# Nanobody mutations against a DUF1636 domain-containing protein

The target is a DUF1636 domain-containing protein from Alphaproteobacteria.

Target sequence: MATTLHVCTTCRGTAAAPLAEEAGPRPGELLAHALSALPVPEGVTVVPVECLSACTQGCAVALSGPGKWSYVYGRLDPRDADTILTGAAQFEAAEKGLIPWRERPEIFRKQCLARIPPQIVPSQE

Starting nanobody, numbered sequentially rather than by an antibody scheme: QLQLVESGGGLVQAGGSMRLSCAASRNIDLFAHGWHRQAPGKQRELVAYITISRPDYADSVKGRFTISRDNTKNTVYLQMNSLKVEDTAVYYCAALDVSTAEEYWGQGTQVTVSS

Folding the sequences together gives this model.
Amino acid sequence: MATTLHVCTTCRGTAAAPLAEEAGPRPGELLAHALSALPVPEGVTVVPVECLSACTQGCAVALSGPGKWSYVYGRLDPRDADTILTGAAQFEAAEKGLIPWRERPEIFRKQCLARIPPQIVPSQE
Amino acid sequence: QLQLVESGGGLVQAGGSMRLSCAASRNIDLFAHGWHRQAPGKQRELVAYITISRPDYADSVKGRFTISRDNTKNTVYLQMNSLKVEDTAVYYCAALDVSTAEEYWGQGTQVTVSS
Repeated sequence: MATTLHVCTTCRGTAAAPLAEEAGPRPGELLAHALSALPVPEGVTVVPVECLSACTQGCAVALSGPGKWSYVYGRLDPRDADTILTGAAQFEAAEKGLIPWRERPEIFRKQCLARIPPQIVPSQE
Repeated sequence: QLQLVESGGGLVQAGGSMRLSCAASRNIDLFAHGWHRQAPGKQRELVAYITISRPDYADSVKGRFTISRDNTKNTVYLQMNSLKVEDTAVYYCAALDVSTAEEYWGQGTQVTVSS
């Protein structure tokens, strides 16, 4: 219990939208809205953050959980929200967060920016 | 489809207050909302927006205007305080479906601030 889906709220995209004027919400904020307003899978918590340091031409999210590999995905778009949540559910169900390759959404296969090994367990003393 | 209907506009003296309402024809959970205004002879400008996480405002209205939403009533509000003559404009409610990027606009409501 405890998959965290961090979503960067400050990322800029190139997609046009009525509220995407210079003063309007950034695509990252819109993605965070979509992820939070859609049905979130059991065991998954969506957490907005101001920066994941993956600011390119697109949105970024990170998946993590106890004992699991962590993944950073980029070049996302608010329209990817349903697919991201599907992948988050698969991640939660996977013991070490290792979704079988054939089951991964395309964006999780093609747009992974980084993966990080599970946190090191403190040595016995 | 989403239909948006603005109400609450009219004439108000400078320094006064007014609340605009934007009634949506269906559930608004998946929508980001904004209020825009267009003064005579000027370009339409974004005044305030609200997503699920937070509202934000144009510098010219910060501290005077408050956008809010009531999802149980499918309605978005713009509370306008300390009104100035330069706030005179047609105010439009806008919505963006955050999952599809589709835009929807109301027909606008006139706000006139007299000195």

Nothing here has been measured: all structures and effects on binding are computed predictions.

## I52T

In the binder's CDR2, I52 lies against target H33, S36 and A37, and its backbone hydrogen-bonds to H33. With threonine here, the design ranks lower than the starting sequence, which serves as the baseline. No reliable pose emerges, but the smaller, polar side chain probably covers this helix less well.

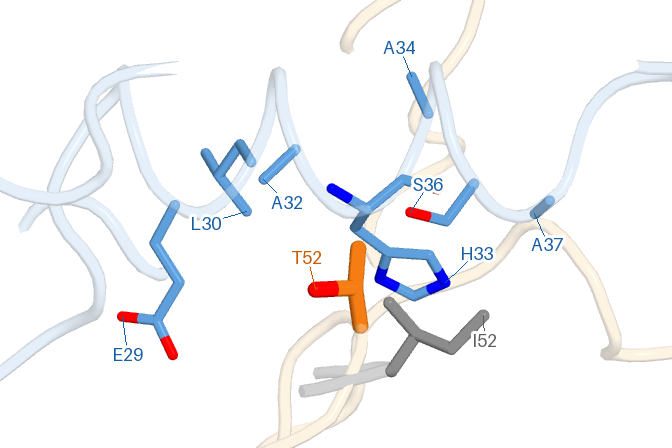
I52T overlaid on the baseline pose near target H33, S36 and A37, with the old side chain gray, the new one orange and target residues blue. Dashes in these pictures mark polar contacts in a single prediction; the description keeps to bonds found in a majority of the models.

## F31R and E103R

Arginines replace F31 in CDR1, which grazes target H33, and E103 in CDR3, which rests on target P18. The design is predicted to bind far worse. Its placement is uncertain, and the effects of the two new positive charges cannot be separated.

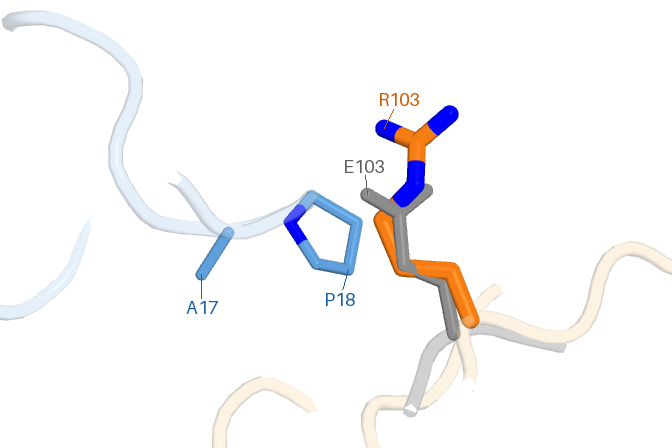
E103R overlaid on the baseline pose beside target A17 and P18.

## Y49K

Y49 in CDR2 covers target G24 and P25 and hydrogen-bonds to target E29. Lysine in its place has a strongly negative predicted effect. The complex is poorly defined. Although lysine could in principle pair with E29, its flexible chain seems a poor substitute for a flat ring.

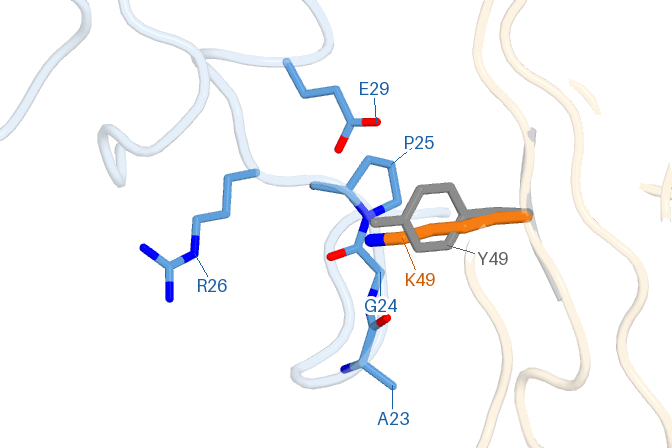
Y49K overlaid on the baseline pose near target G24, P25 and E29.

## Y49L

Leucine replaces the same tyrosine, offering a nonpolar side chain to target G24 and P25. This design ranks far lower. It has no dependable pose, but the result suggests that hydrophobicity alone cannot replace the ring and its hydroxyl.

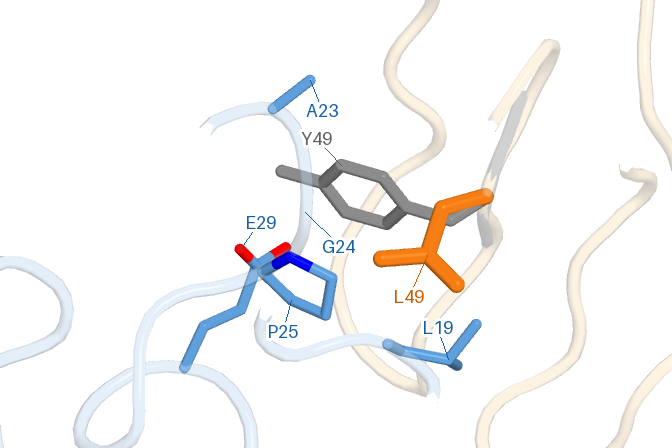
Y49L overlaid on the baseline pose near target G24, P25 and E29.

## Y49K and E103S

Lysine at binder position 49 is paired with serine in place of E103, the neighbor of target P18. The result is a far poorer predicted binder, with no settled placement. Y49K alone is enough for such a drop, so the design says little about E103S.

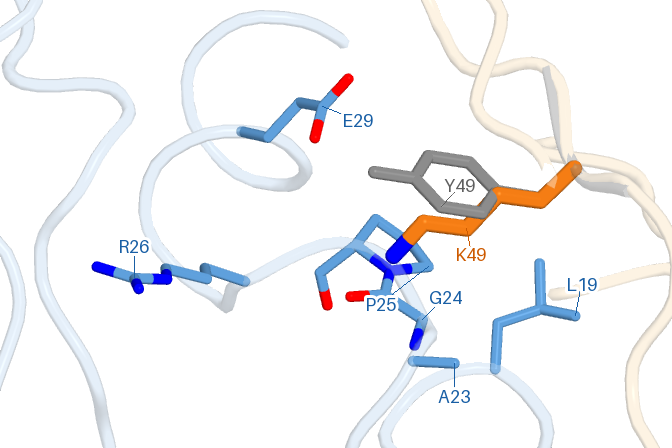
Y49K from the double mutant, overlaid on the baseline pose near target G24, P25 and E29.

## V98L

V98 in CDR3 sits against H33 and A34 of the target helix. With leucine here, the nanobody is predicted to bind far worse. No trustworthy contacts are available, though the longer side chain may not fit so close to the helix.

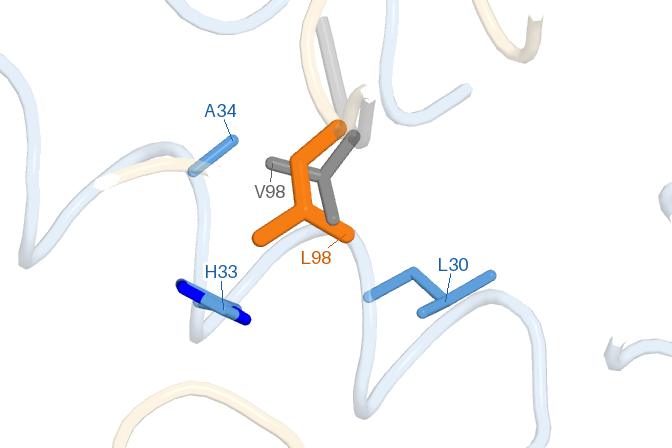
V98L overlaid on the baseline pose near target L30, H33 and A34.

## T100Y

T100 in CDR3, which only brushes target R79, becomes tyrosine. The predicted effect is strongly negative. The binder cannot be placed with confidence, so crowding by the large ring is only one possible cause.

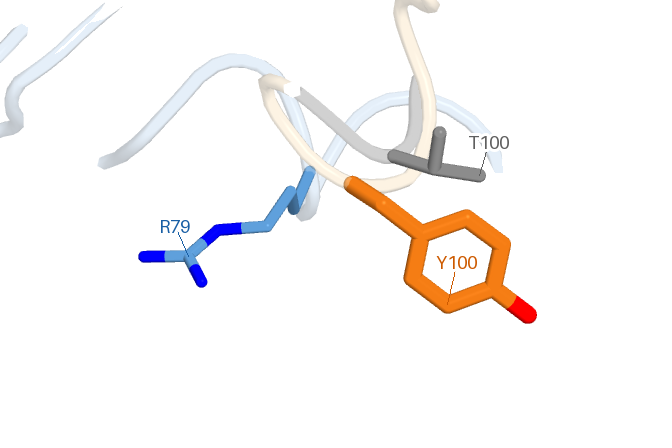
T100Y overlaid on the baseline pose beside target R79.

## T51I and S53G

Both mutations fall in CDR2, where T51 contacts target P25, E29 and H33 and hydrogen-bonds to E29, while S53 scarcely reaches E29. The design ranks lower, and its pose is uncertain. Isoleucine lacks threonine's hydroxyl and glycine may loosen the loop, so either could be responsible.

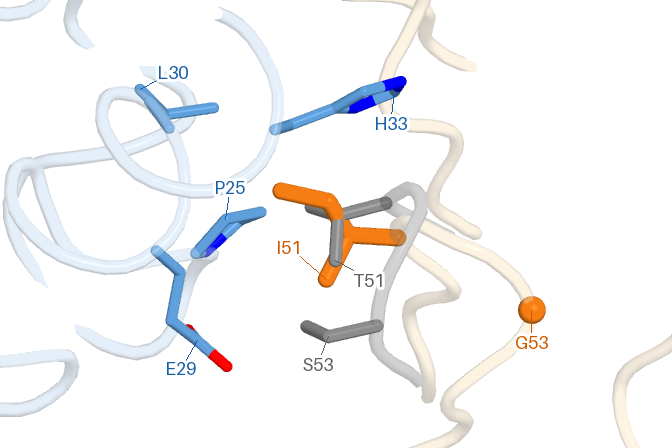
T51I and S53G with target P25, E29, L30 and H33.

## Y49V

Valine replaces the binder tyrosine that spans target G24, P25 and E29. The design is a far poorer predicted binder and lacks a reliable pose. As with lysine and leucine, the likely cost is the loss of a broad aromatic surface.

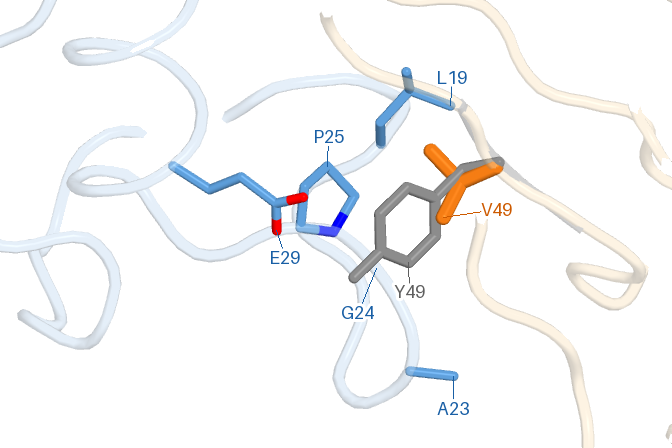
Y49V overlaid on the baseline pose near target G24, P25 and E29.

## A101L

A101 in CDR3 has no consistent contact with the target. With leucine here, the design ranks far higher and becomes the baseline. L101 reaches target P78 and R79, while binder T51 loses contact with target H33. Leucine probably adds buried surface against the proline ring and the aliphatic part of the arginine, which alanine is too short to cover.

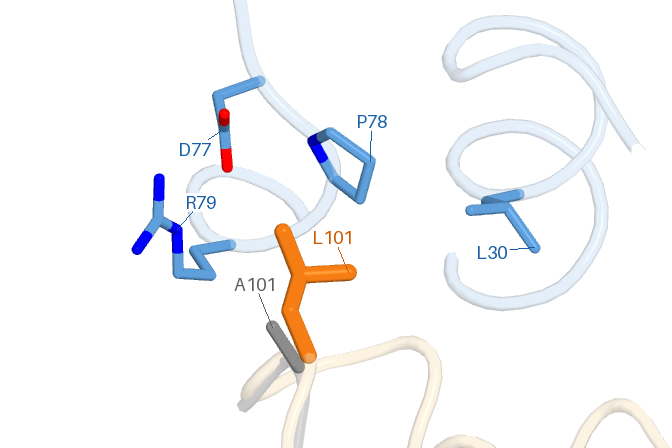
A101L with target L30, D77, P78 and R79.

## D29R and L30I

In the baseline's CDR1, D29 makes a backbone hydrogen bond to target H33, and binder L30 leans on target A37 and L38. Changing them to arginine and isoleucine has a positive predicted effect, and both mutations carry forward.

R29 keeps the bond to H33, adds one to the backbone of target S36 and lies along A37. I30 retains L38, and binder T51 regains H33. Arginine's reach is a plausible explanation, but neither mutation is tested alone.

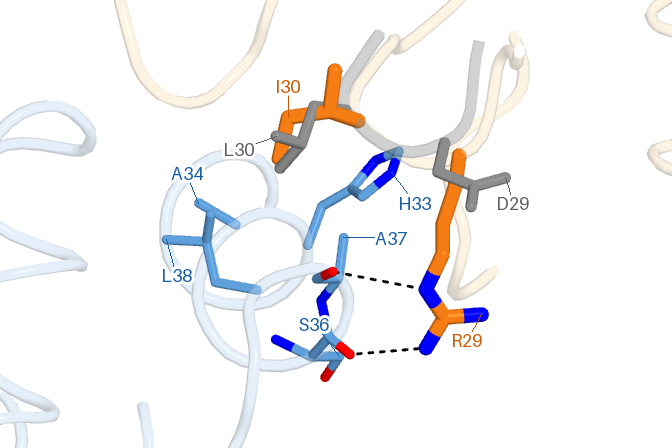
D29R and L30I with target H33, S36, A37 and L38.

## R29S and L96W

Serine replaces R29, which engages target H33, S36 and A37, and tryptophan replaces L96 in CDR3, which touches target L19 and L30. The design is predicted to bind far worse.

S29 keeps only the backbone bond to H33, and W96 lies on target G24 and P25 instead. Packing is also lost between binder I30, T51 and E103 and target L38, E29 and P18, respectively. The bulky ring may displace the interface, though losing the arginine could also matter.

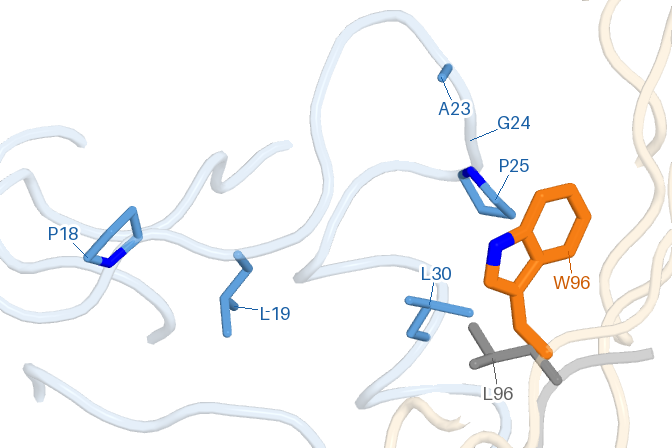
L96W with target L19, G24, P25 and L30.

## Y49K and S99T

Binder Y49, over target G24, P25 and E29, becomes lysine, and S99 in CDR3, which skims target A34, P78 and R79, becomes threonine. The design ranks lower. K49 makes only glancing contact with target A23 through P25, while T99 meets target L38 and binder I30 loses it. Given the earlier results at position 49, the missing ring is the likelier cause.

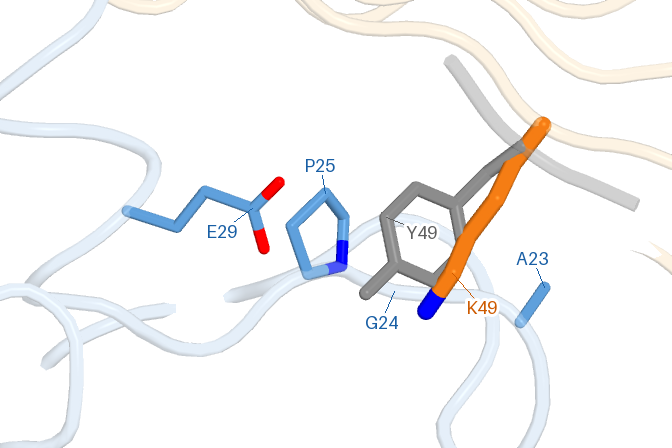
Y49K with target A23, G24, P25 and E29.

## I30S

Binder I30 rests on target L38. Serine at this position gives a poorer predicted binder. S30 merely grazes target H33 and A37, and the lost nonpolar contact with L38 apparently outweighs a gained one between binder T51 and target P25.

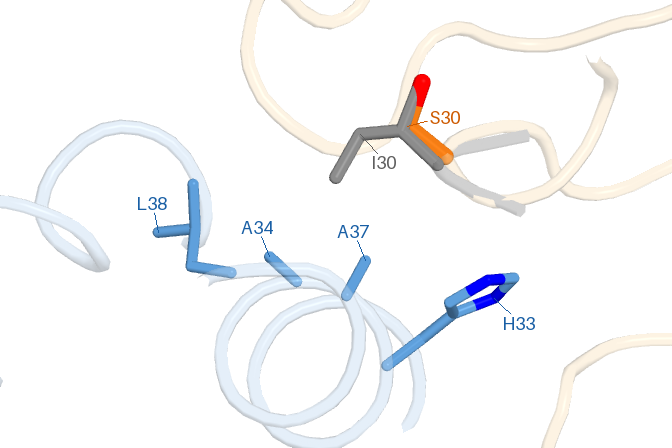
I30S with target H33, A37 and L38.

## S53F and S99T

Two lightly engaged binder serines change: S53, near target E29, and S99, near target A34, P78 and R79. The design is predicted to bind better and becomes the baseline.

F53 settles against target A32, H33 and P48, and T99 again takes over target L38 from binder I30. Binder Y49 loses its hydrogen bond to E29, and T51 its contact with H33. The new ring may help by bridging the target's helix and strand, although its contribution is not isolated from that of T99.

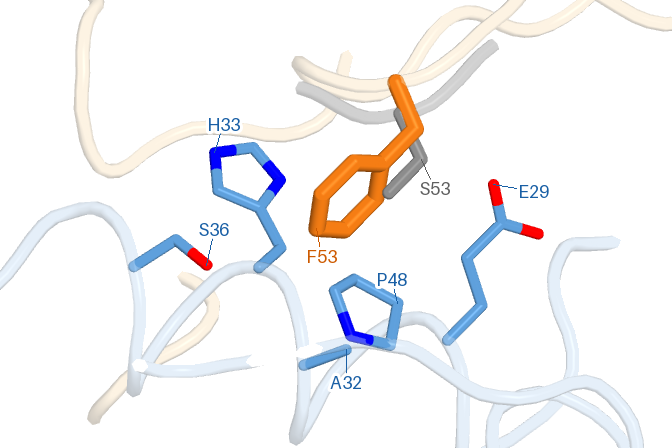
S53F with target A32, H33 and P48.

## I52E and F53Y

Glutamate replaces binder I52, now resting on target H33, and tyrosine replaces F53, which contacts target A32, H33 and P48. The predicted effect is negative.

Both positions keep their packing, and hydrogen bonds appear from the E52 backbone to H33, from Y53 to target S36 and the A32 backbone, and from binder Y49 to target E29. These contacts do not explain the drop. Pulling the new polar groups out of water may cost more than the bonds return.

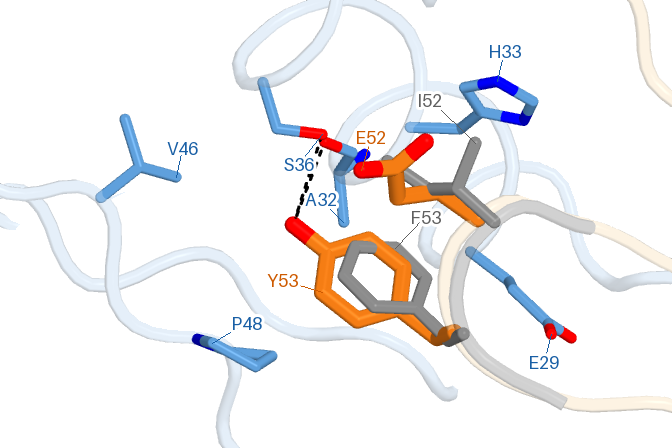
I52E and F53Y with target A32, H33, S36 and P48.

## V98I

Isoleucine adds one carbon to binder V98, which sits on target H33 and A34. The design ranks lower. I98 keeps both contacts and reaches target L30, while binder I30 and T51 gain target L38 and P25, respectively. The added contacts leave the result unexplained, but together with V98L it suggests a space sized for valine.

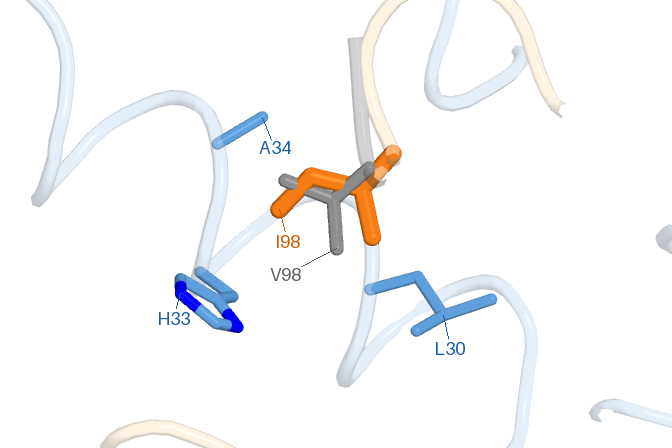
V98I with target L30, H33 and A34.

## F31Y

Binder F31, in marginal contact with target H33, gains a hydroxyl. The design ranks about the same, and the baseline keeps phenylalanine. Y31 is similarly peripheral, so the hydroxyl probably finds no partner on the target.

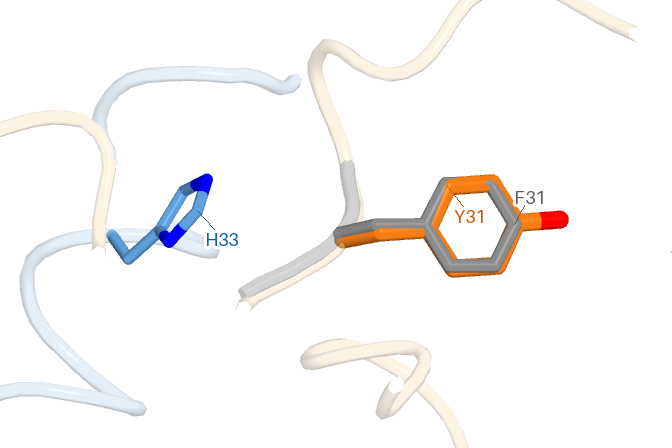
F31Y beside target H33.

## D29R, L30I, S53F, S99T and A101L together

The best design overall carries these five mutations. It ranks far higher than the start, and its interface is predicted with confidence.

Final sequence: QLQLVESGGGLVQAGGSMRLSCAASRNIRIFAHGWHRQAPGKQRELVAYITIFRPDYADSVKGRFTISRDNTKNTVYLQMNSLKVEDTAVYYCAALDVTTLEEYWGQGTQVTVSS

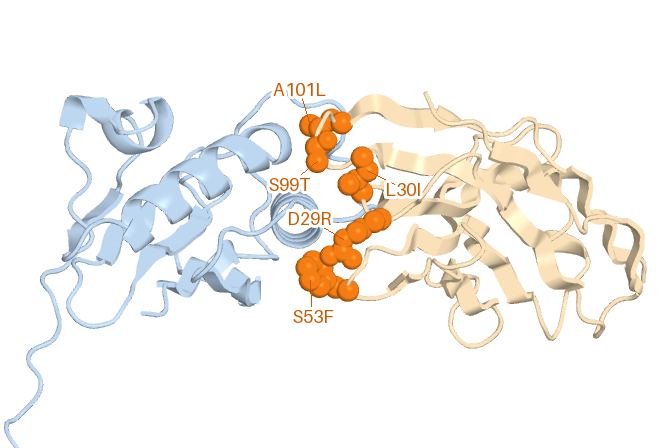
The whole final complex, with the target pale blue, the binder pale orange and side chains that differ from the start as orange spheres.

## What the predictions favor against this target

The predictions favor a binder that surrounds the target helix at H33 with closely fitted, mostly nonpolar side chains. Binder I52 and V98 lie on that histidine, F53 spans it and target A32 and P48, and L96 covers target L30. Polar contacts come from the small T51, bonded to target E29, and the long R29, which reaches the target backbone at S36 and A37.

Around this core, the preferred binder has tyrosine at 49 over target G24 and P25, where the ring seems to matter more than the hydrogen bond. It covers target L38 with a branched side chain, I30 or T99, and its framework L46 touches target A23. Leucine at 101, against target P78 and R79, gives the clearest predicted gain from a single mutation.

On the binder, the predictions argue against nonaromatic residues at 49, enlarging V98, tyrosine at 100, and small polar residues at 30 or 52. Tryptophan at 96, glutamate at 52, isoleucine at 51 and arginines at 31 and 103 are also suspect, though each appears only alongside another mutation. Extra contacts or hydrogen bonds do not by themselves make a better predicted binder.